Student: The target is a toxin from Bifidobacteriaceae, possibly just one domain of it: MDQYEEPIILPSALKHGVSENDILHAYRESRGPVYVNYDRDPPTIMYVGPGVSGAVWYEIGTARRRGFPQELIVHAMKARKGYLEKEGLK

The starting nanobody is: QVQLVESGGGLVQAGGSLRLSCVVSGSVSTIDIVGWYRQAPGKQRELVAAIIANGKIYYVDSVKGRFTISKDNAKKTVYLQMNSLKPEDTADYFCNLLIDSGGIESVWGQGTQVTVSS

Predicted complex (target, then binder):
């Protein structure tokens, strides 16, 4: 879908120090969803994907708000082991 | 423990103007987006305008050129200047914050009614 080509990375997604390049690469190459947190408003949809190097995998939390043309990236950090296991990764 | 109080709604003739205010109180660690939404009777709540923490501003197409969102950080207040009002702008208007308090959360005000008569 055309409107997912350029997500908005929110400040809350940067708090764990993952670079924007790694976030965007992991977003584009993501697998999942591995988890959907319906206790959030909007709900957070969690994916996993590799960083630019391919050696490190990140968990990427996304959300969509009605009326925004772009998807929001609200969370990013090195992927938790349980999420990788759900996608058949180490 | 963030609270939002809207004011400035009322009845206005088409072509008129109103300025909505939203006072933010309490403490929050990260505010990702501030914005205004509206809900007309029988319709879903829709985005009107938003300021993202990086400074980018969004408007829904139907209000572009007529409405202006702004904020005053010293007063902890978010504004919506509404000019050239039309009857289709009639709705309950809600201030909203998207915050991170151990995860992403929305905080809503109680709303302020705007009624535009023809």

Tutor: Every structure and binding outcome here is computed, with no measurement behind it.

Student: Numbering sequentially along each chain, the first mutant has I33→Y in CDR1 and Y58→Q in CDR2. Both original residues touch target F68, and Y58 also meets I8, P69 and Q70. Does this give better predicted affinity than the starting design, our baseline?

Tutor: No, poorer. Y33 turns to target R65, while binder N96 and L98 lose hold of that arginine. Q58 keeps F68 and Q70 but drops I8 and P69. Either disturbance could be responsible.

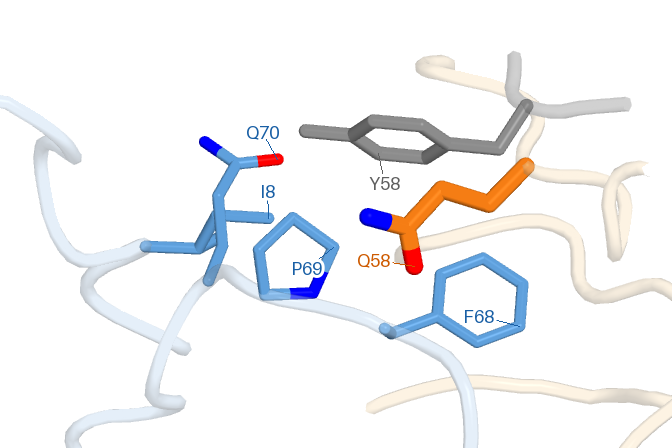
Y58→Q beside target I8, F68, P69 and Q70, with the old side chain gray, the new one orange and the target blue. The close-ups each come from a single predicted structure, whose polar contacts are dashed; the discussion ignores those that don't recur across predictions.

Student: Binder D32 touches target L10 and hydrogen-bonds to S12, while I52 lies against I8 and F68. Can a D32→E, I52→V mutant out-bind the baseline?

Tutor: Yes, it is predicted to, and it becomes the baseline. E32 rests along target L10, P11 and S12, still bonding to the S12 backbone, and V52 keeps I8. Glutamate's extra carbon may add packing without sacrificing polarity, though valine could contribute too.

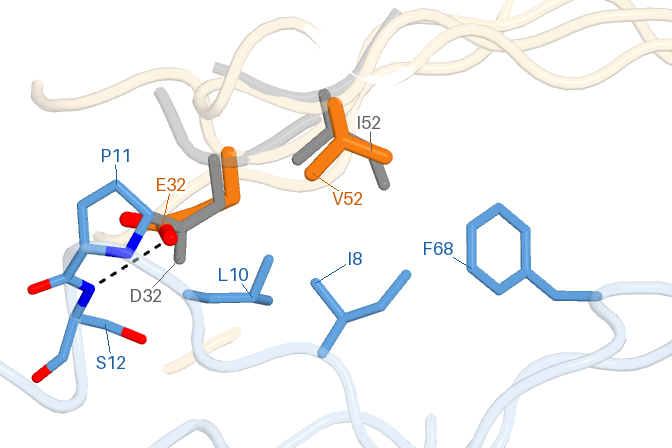
D32→E and I52→V with target I8, L10, P11, S12 and F68.

Student: In CDR3, G102 bonds through its backbone to target R40, and I104 touches V74. Does G102→S with I104→F reduce binding?

Tutor: Yes, the predicted drop is large. S102 keeps the bond and F104 adds target L10 and S12, but binder E105 loses its salt bridge to R40. The bulkier pair may distort the loop.

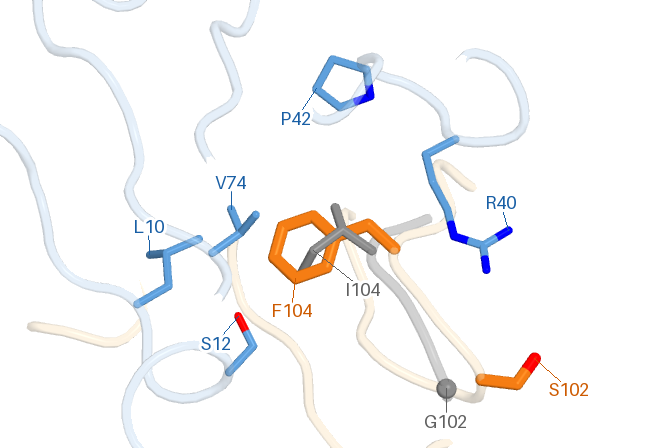
G102→S and I104→F near target L10, S12, R40 and V74.

Student: Binder Y58 now rests on target P69, and S106 hydrogen-bonds to the D41 backbone. What happens to binding with Y58→R and S106→L?

Tutor: It likely stays put, so the baseline stands. R58 contacts target F68 and P69. L106 retains the backbone-to-backbone bond with D41 and adds P42 and R65. New packing may offset lost polar contacts.

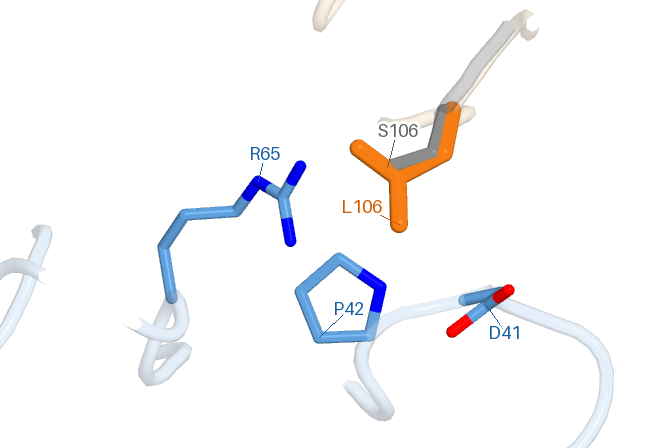
S106→L beside target D41, P42 and R65.

Student: Would I104→V with E105→D be a step backward? These binder residues supply the contact with target V74 and the salt bridge to R40.

Tutor: No, a predicted step forward, and both mutations are kept. V104 still touches V74, while D105 lies against R40 and bonds to the D41 backbone. Binder E32 also gains a bond to target S12. Shorter side chains may seat the loop better.

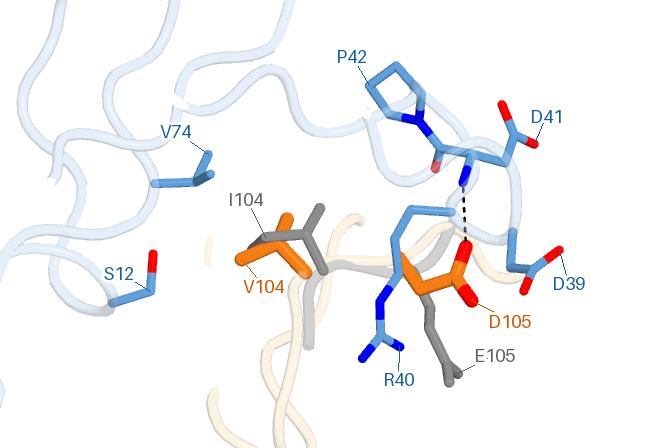
I104→V and E105→D with target R40, D41 and V74.

Student: Binder G103 only grazes target R40, and S106 holds the D41 backbone. Does G103→Q with S106→H hurt binding?

Tutor: Yes, badly, in the model. Q103 bonds to R40 and H106 contacts D41, P42 and R65. However, positions 105 and 106 lose their bonds to the D41 backbone, and G102 loses its bond to R40. The new contacts seem poor compensation.

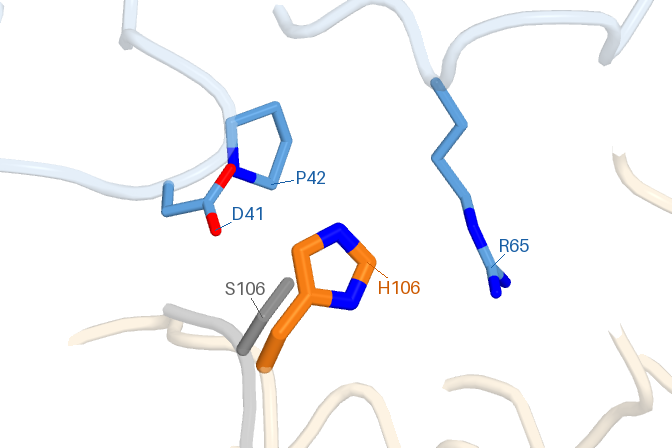
S106→H next to target D41, P42 and R65.

Student: Binder E32 hydrogen-bonds to target S12, as S106 does to D41. Does E32→M with S106→W give better affinity than the baseline?

Tutor: No, far poorer predicted affinity. M32 still covers target L10, P11 and S12, and W106 spreads over D41, P42, R65 and L72, but both positions lose their hydrogen bonds. Greasy surface apparently cannot replace them.

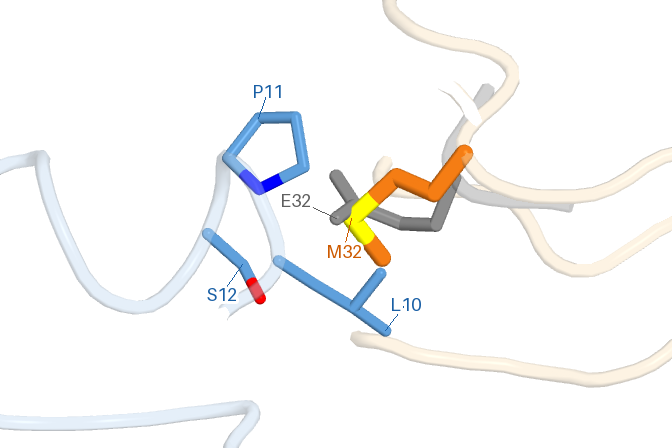
E32→M against target L10, P11 and S12.

Student: In the baseline, V52 touches target I8 and F68, and G102 bonds to R40. Can a V52→W, G102→Q mutant bind more tightly?

Tutor: No, it is predicted to fall far short. No reliable bound arrangement emerges, so there are no contacts to interpret. Crowding at either position is only a guess.

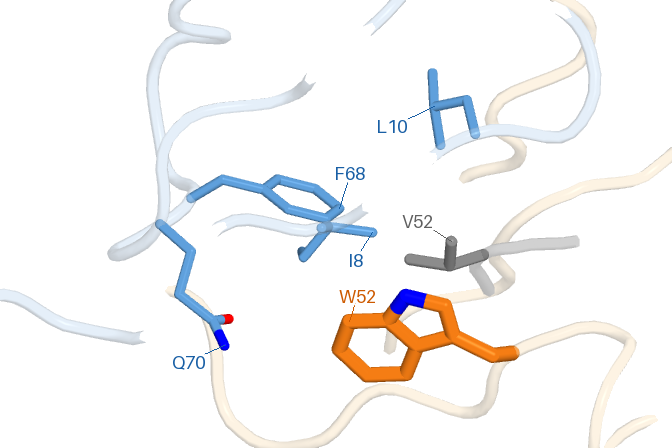
V52→W near target I8, L10, F68 and Q70.

Student: Does V52→Y with G103→Q reduce binding? That replaces the binder's valine against target I8 and F68, and its glycine skimming R40.

Tutor: Yes, the model says it does. Y52 keeps both partners and Q103 bonds to target N37 and R40, but binder Y58 loses I8 and Q70, and L47 loses G67. The ring may displace its neighbours, though glutamine could share the blame.

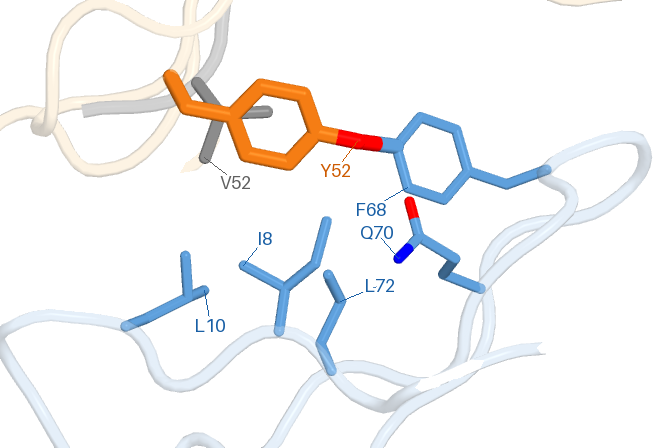
V52→Y among target I8, L10, F68, Q70 and L72.

Student: Binder I33 sits against target F68 and L72, while D100 touches S12 and forms a salt bridge with K15. What happens with I33→V and D100→H?

Tutor: Binding likely goes down a long way. V33 only brushes target L10 and F68. H100 still touches S12 and K15, but the salt bridge is gone. Losing the negative charge opposite that lysine is a plausible cause.

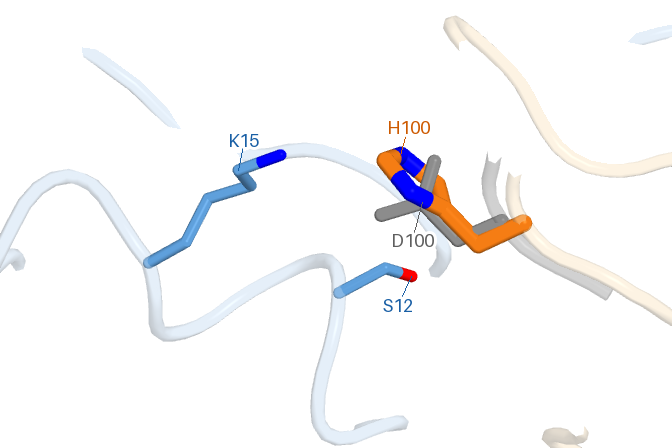
D100→H facing target S12 and K15.

Student: In CDR3, L98 leans on target R65 and G102 bonds to R40. Would L98→E with G102→S be a step backward?

Tutor: Yes, predicted binding worsens greatly, with no dependable model of the complex. An acid near arginine sounds attractive, but burying a charge can be costly. G102→S also appeared in an earlier weak mutant, so the cause is unresolved.

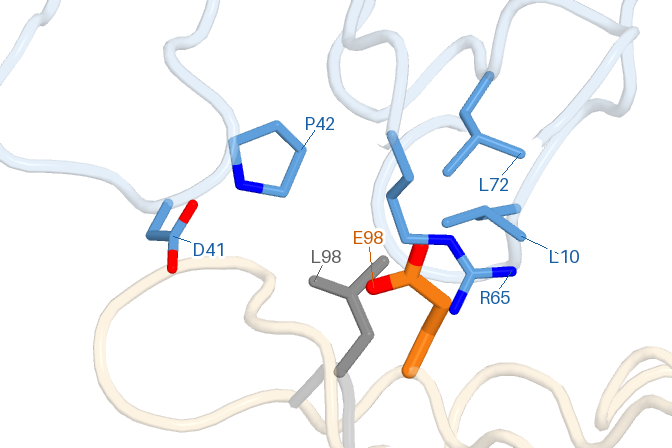
L98→E near target L10, D41, P42, R65 and L72.

Student: Does E32→L with D100→N hurt binding? Those binder acids hydrogen-bond to target S12 and pair with K15, respectively.

Tutor: Yes, severely, by prediction. L32 touches target L10, P11 and S12 without hydrogen bonds, and N100 keeps only S12. Asparagine is nearly aspartate's shape, which hints that charge matters, although the two losses cannot be separated.

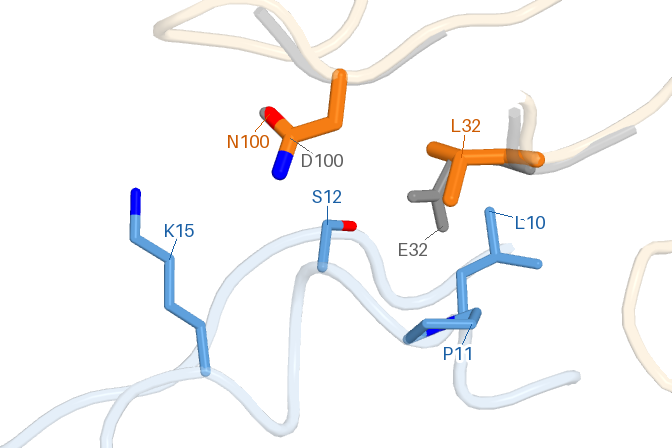
E32→L and D100→N with target L10, P11, S12 and K15.

Student: Binder A50 hardly reaches target F68, while Y58 contacts I8, F68, P69 and Q70. Does A50→I with Y58→K give better affinity?

Tutor: No, the computed affinity is poorer. I50 settles on F68, but binder V52 loses that ring and L47 loses target G67. K58 keeps only F68 and Q70. Isoleucine may just displace existing packing, while lysine covers less than tyrosine.

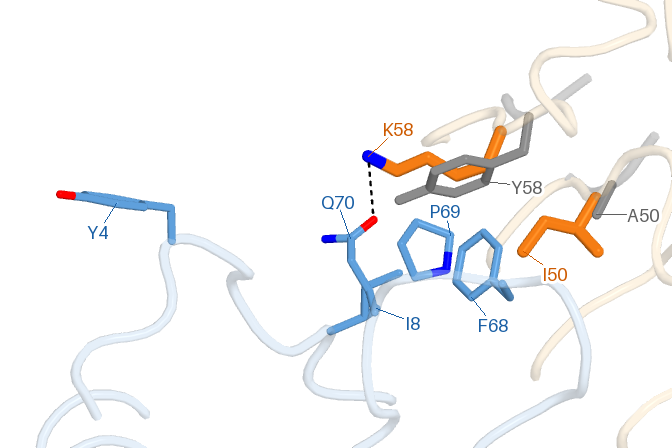
A50→I and Y58→K around target I8, F68, P69 and Q70.

Student: Binder N54 skims target I8, and D105 touches R40 and bonds to the D41 backbone. Can an N54→D, D105→W mutant out-bind the baseline?

Tutor: No, it falls well short in the prediction. D54 makes no lasting contact. W105 lies on target D39 and R40 without the D41 bond. Removing an acid beside arginine, along with that bond, may explain the drop.

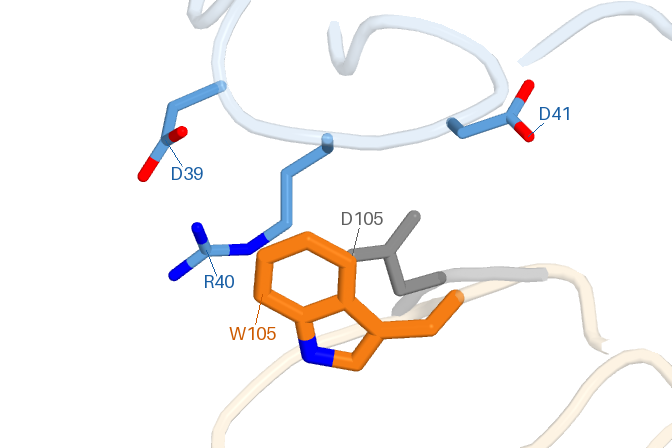
D105→W beside target D39, R40 and D41.

Student: Does Y58→S with L98→I reduce binding? The binder's tyrosine spans target I8, F68, P69 and Q70, and its leucine rests on R65.

Tutor: Yes, it is expected to fall steeply, and no trustworthy pose appears. Serine offers little packing surface, and isoleucine branches closer to the backbone than leucine, but neither explanation can be checked against contacts.

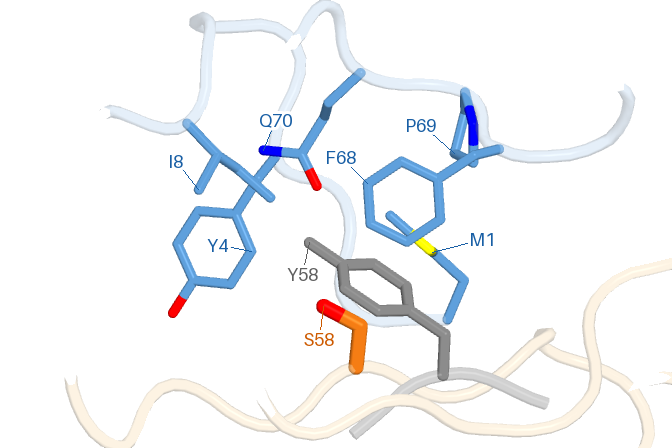
Y58→S near target I8, F68, P69 and Q70.

Student: Binder E32 lies along target L10, P11 and S12, and G102 bonds to R40. What happens to binding with E32→V and G102→L?

Tutor: It likely goes down sharply. V32 touches only L10, with no bond to S12. L102 keeps the R40 bond, yet binder A53 loses target P11 and Y58 loses I8. Again, a nonpolar residue seems ill suited to position 32, and glycine's flexibility may be missed.

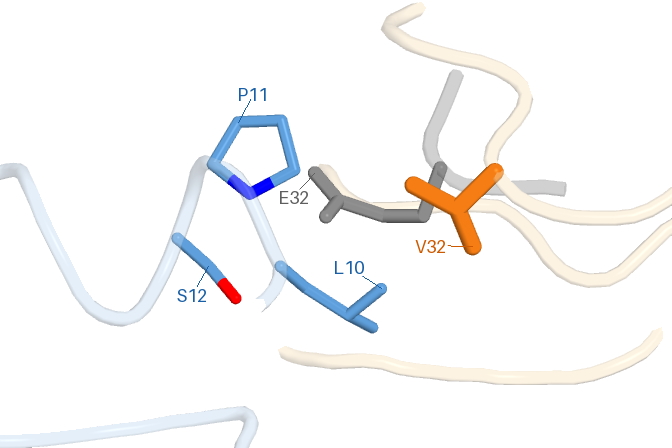
E32→V beside target L10, P11 and S12.

Student: In CDR1, I33 contacts target F68 and L72, while V34 has no consistent partner. Would I33→S with V34→A be a step backward?

Tutor: No, the model makes it a step forward, and both mutations stay. S33 hydrogen-bonds to target R65, which A34 just brushes. Binder K56 picks up target I8, while Y58 loses I8 and Q70. Y33 also bonded to R65 in a weaker mutant, so small size may matter alongside polarity, or alanine may deserve the credit.

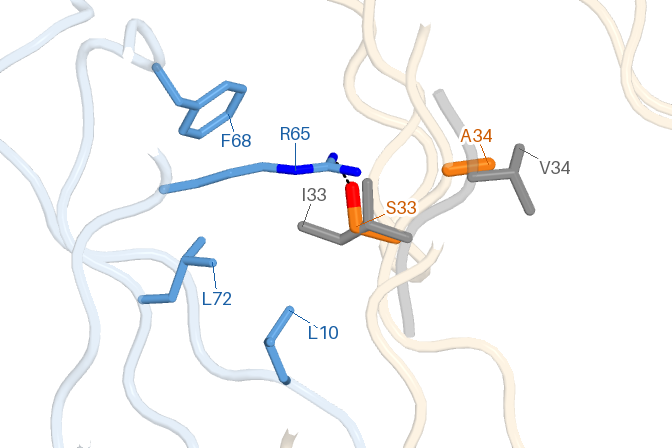
I33→S and V34→A with target L10, R65, F68 and L72.

Student: Which design is best overall?

Tutor: That last one, carrying D32→E, I33→S, V34→A, I52→V, I104→V and E105→D. Its interface is confidently modelled, and its predicted binding is far better than the starting design's.

Its sequence is: QVQLVESGGGLVQAGGSLRLSCVVSGSVSTIESAGWYRQAPGKQRELVAAIVANGKIYYVDSVKGRFTISKDNAKKTVYLQMNSLKPEDTADYFCNLLIDSGGVDSVWGQGTQVTVSS

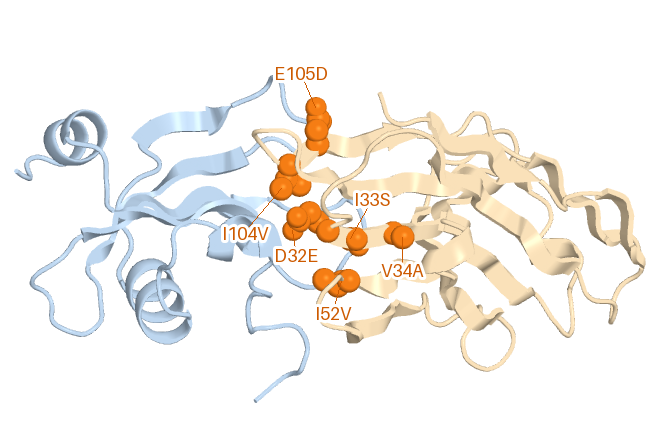
The final complex, with the target pale blue, the binder pale orange and side chains that differ from the start as orange spheres.

Student: So what does this target want from a binder?

Tutor: The predictions favor acids at binder positions 32, 100 and 105: glutamate bonding to target S12, aspartate pairing with K15, and aspartate engaging R40 and the D41 backbone. They also favor a compact CDR3, with G102 bonding to target R40, V104 on V74, and residue 106 keeping its backbone bond to D41, as serine and leucine do.

Target R65 is met by binder S33 and N96 through hydrogen bonds, and by L98 through packing. The hydrophobic patch of target I8, F68 and P69 suits modest side chains at binder 50 and 52, with tyrosine at 58, though arginine there ties in one pairing.

The predictions argue against removing those acids, replacing the glycines at 102 and 103 or the leucine at 98, and putting rings at 52 or 104 through 106. Since the mutations all come in pairs, each single-position preference remains an inference.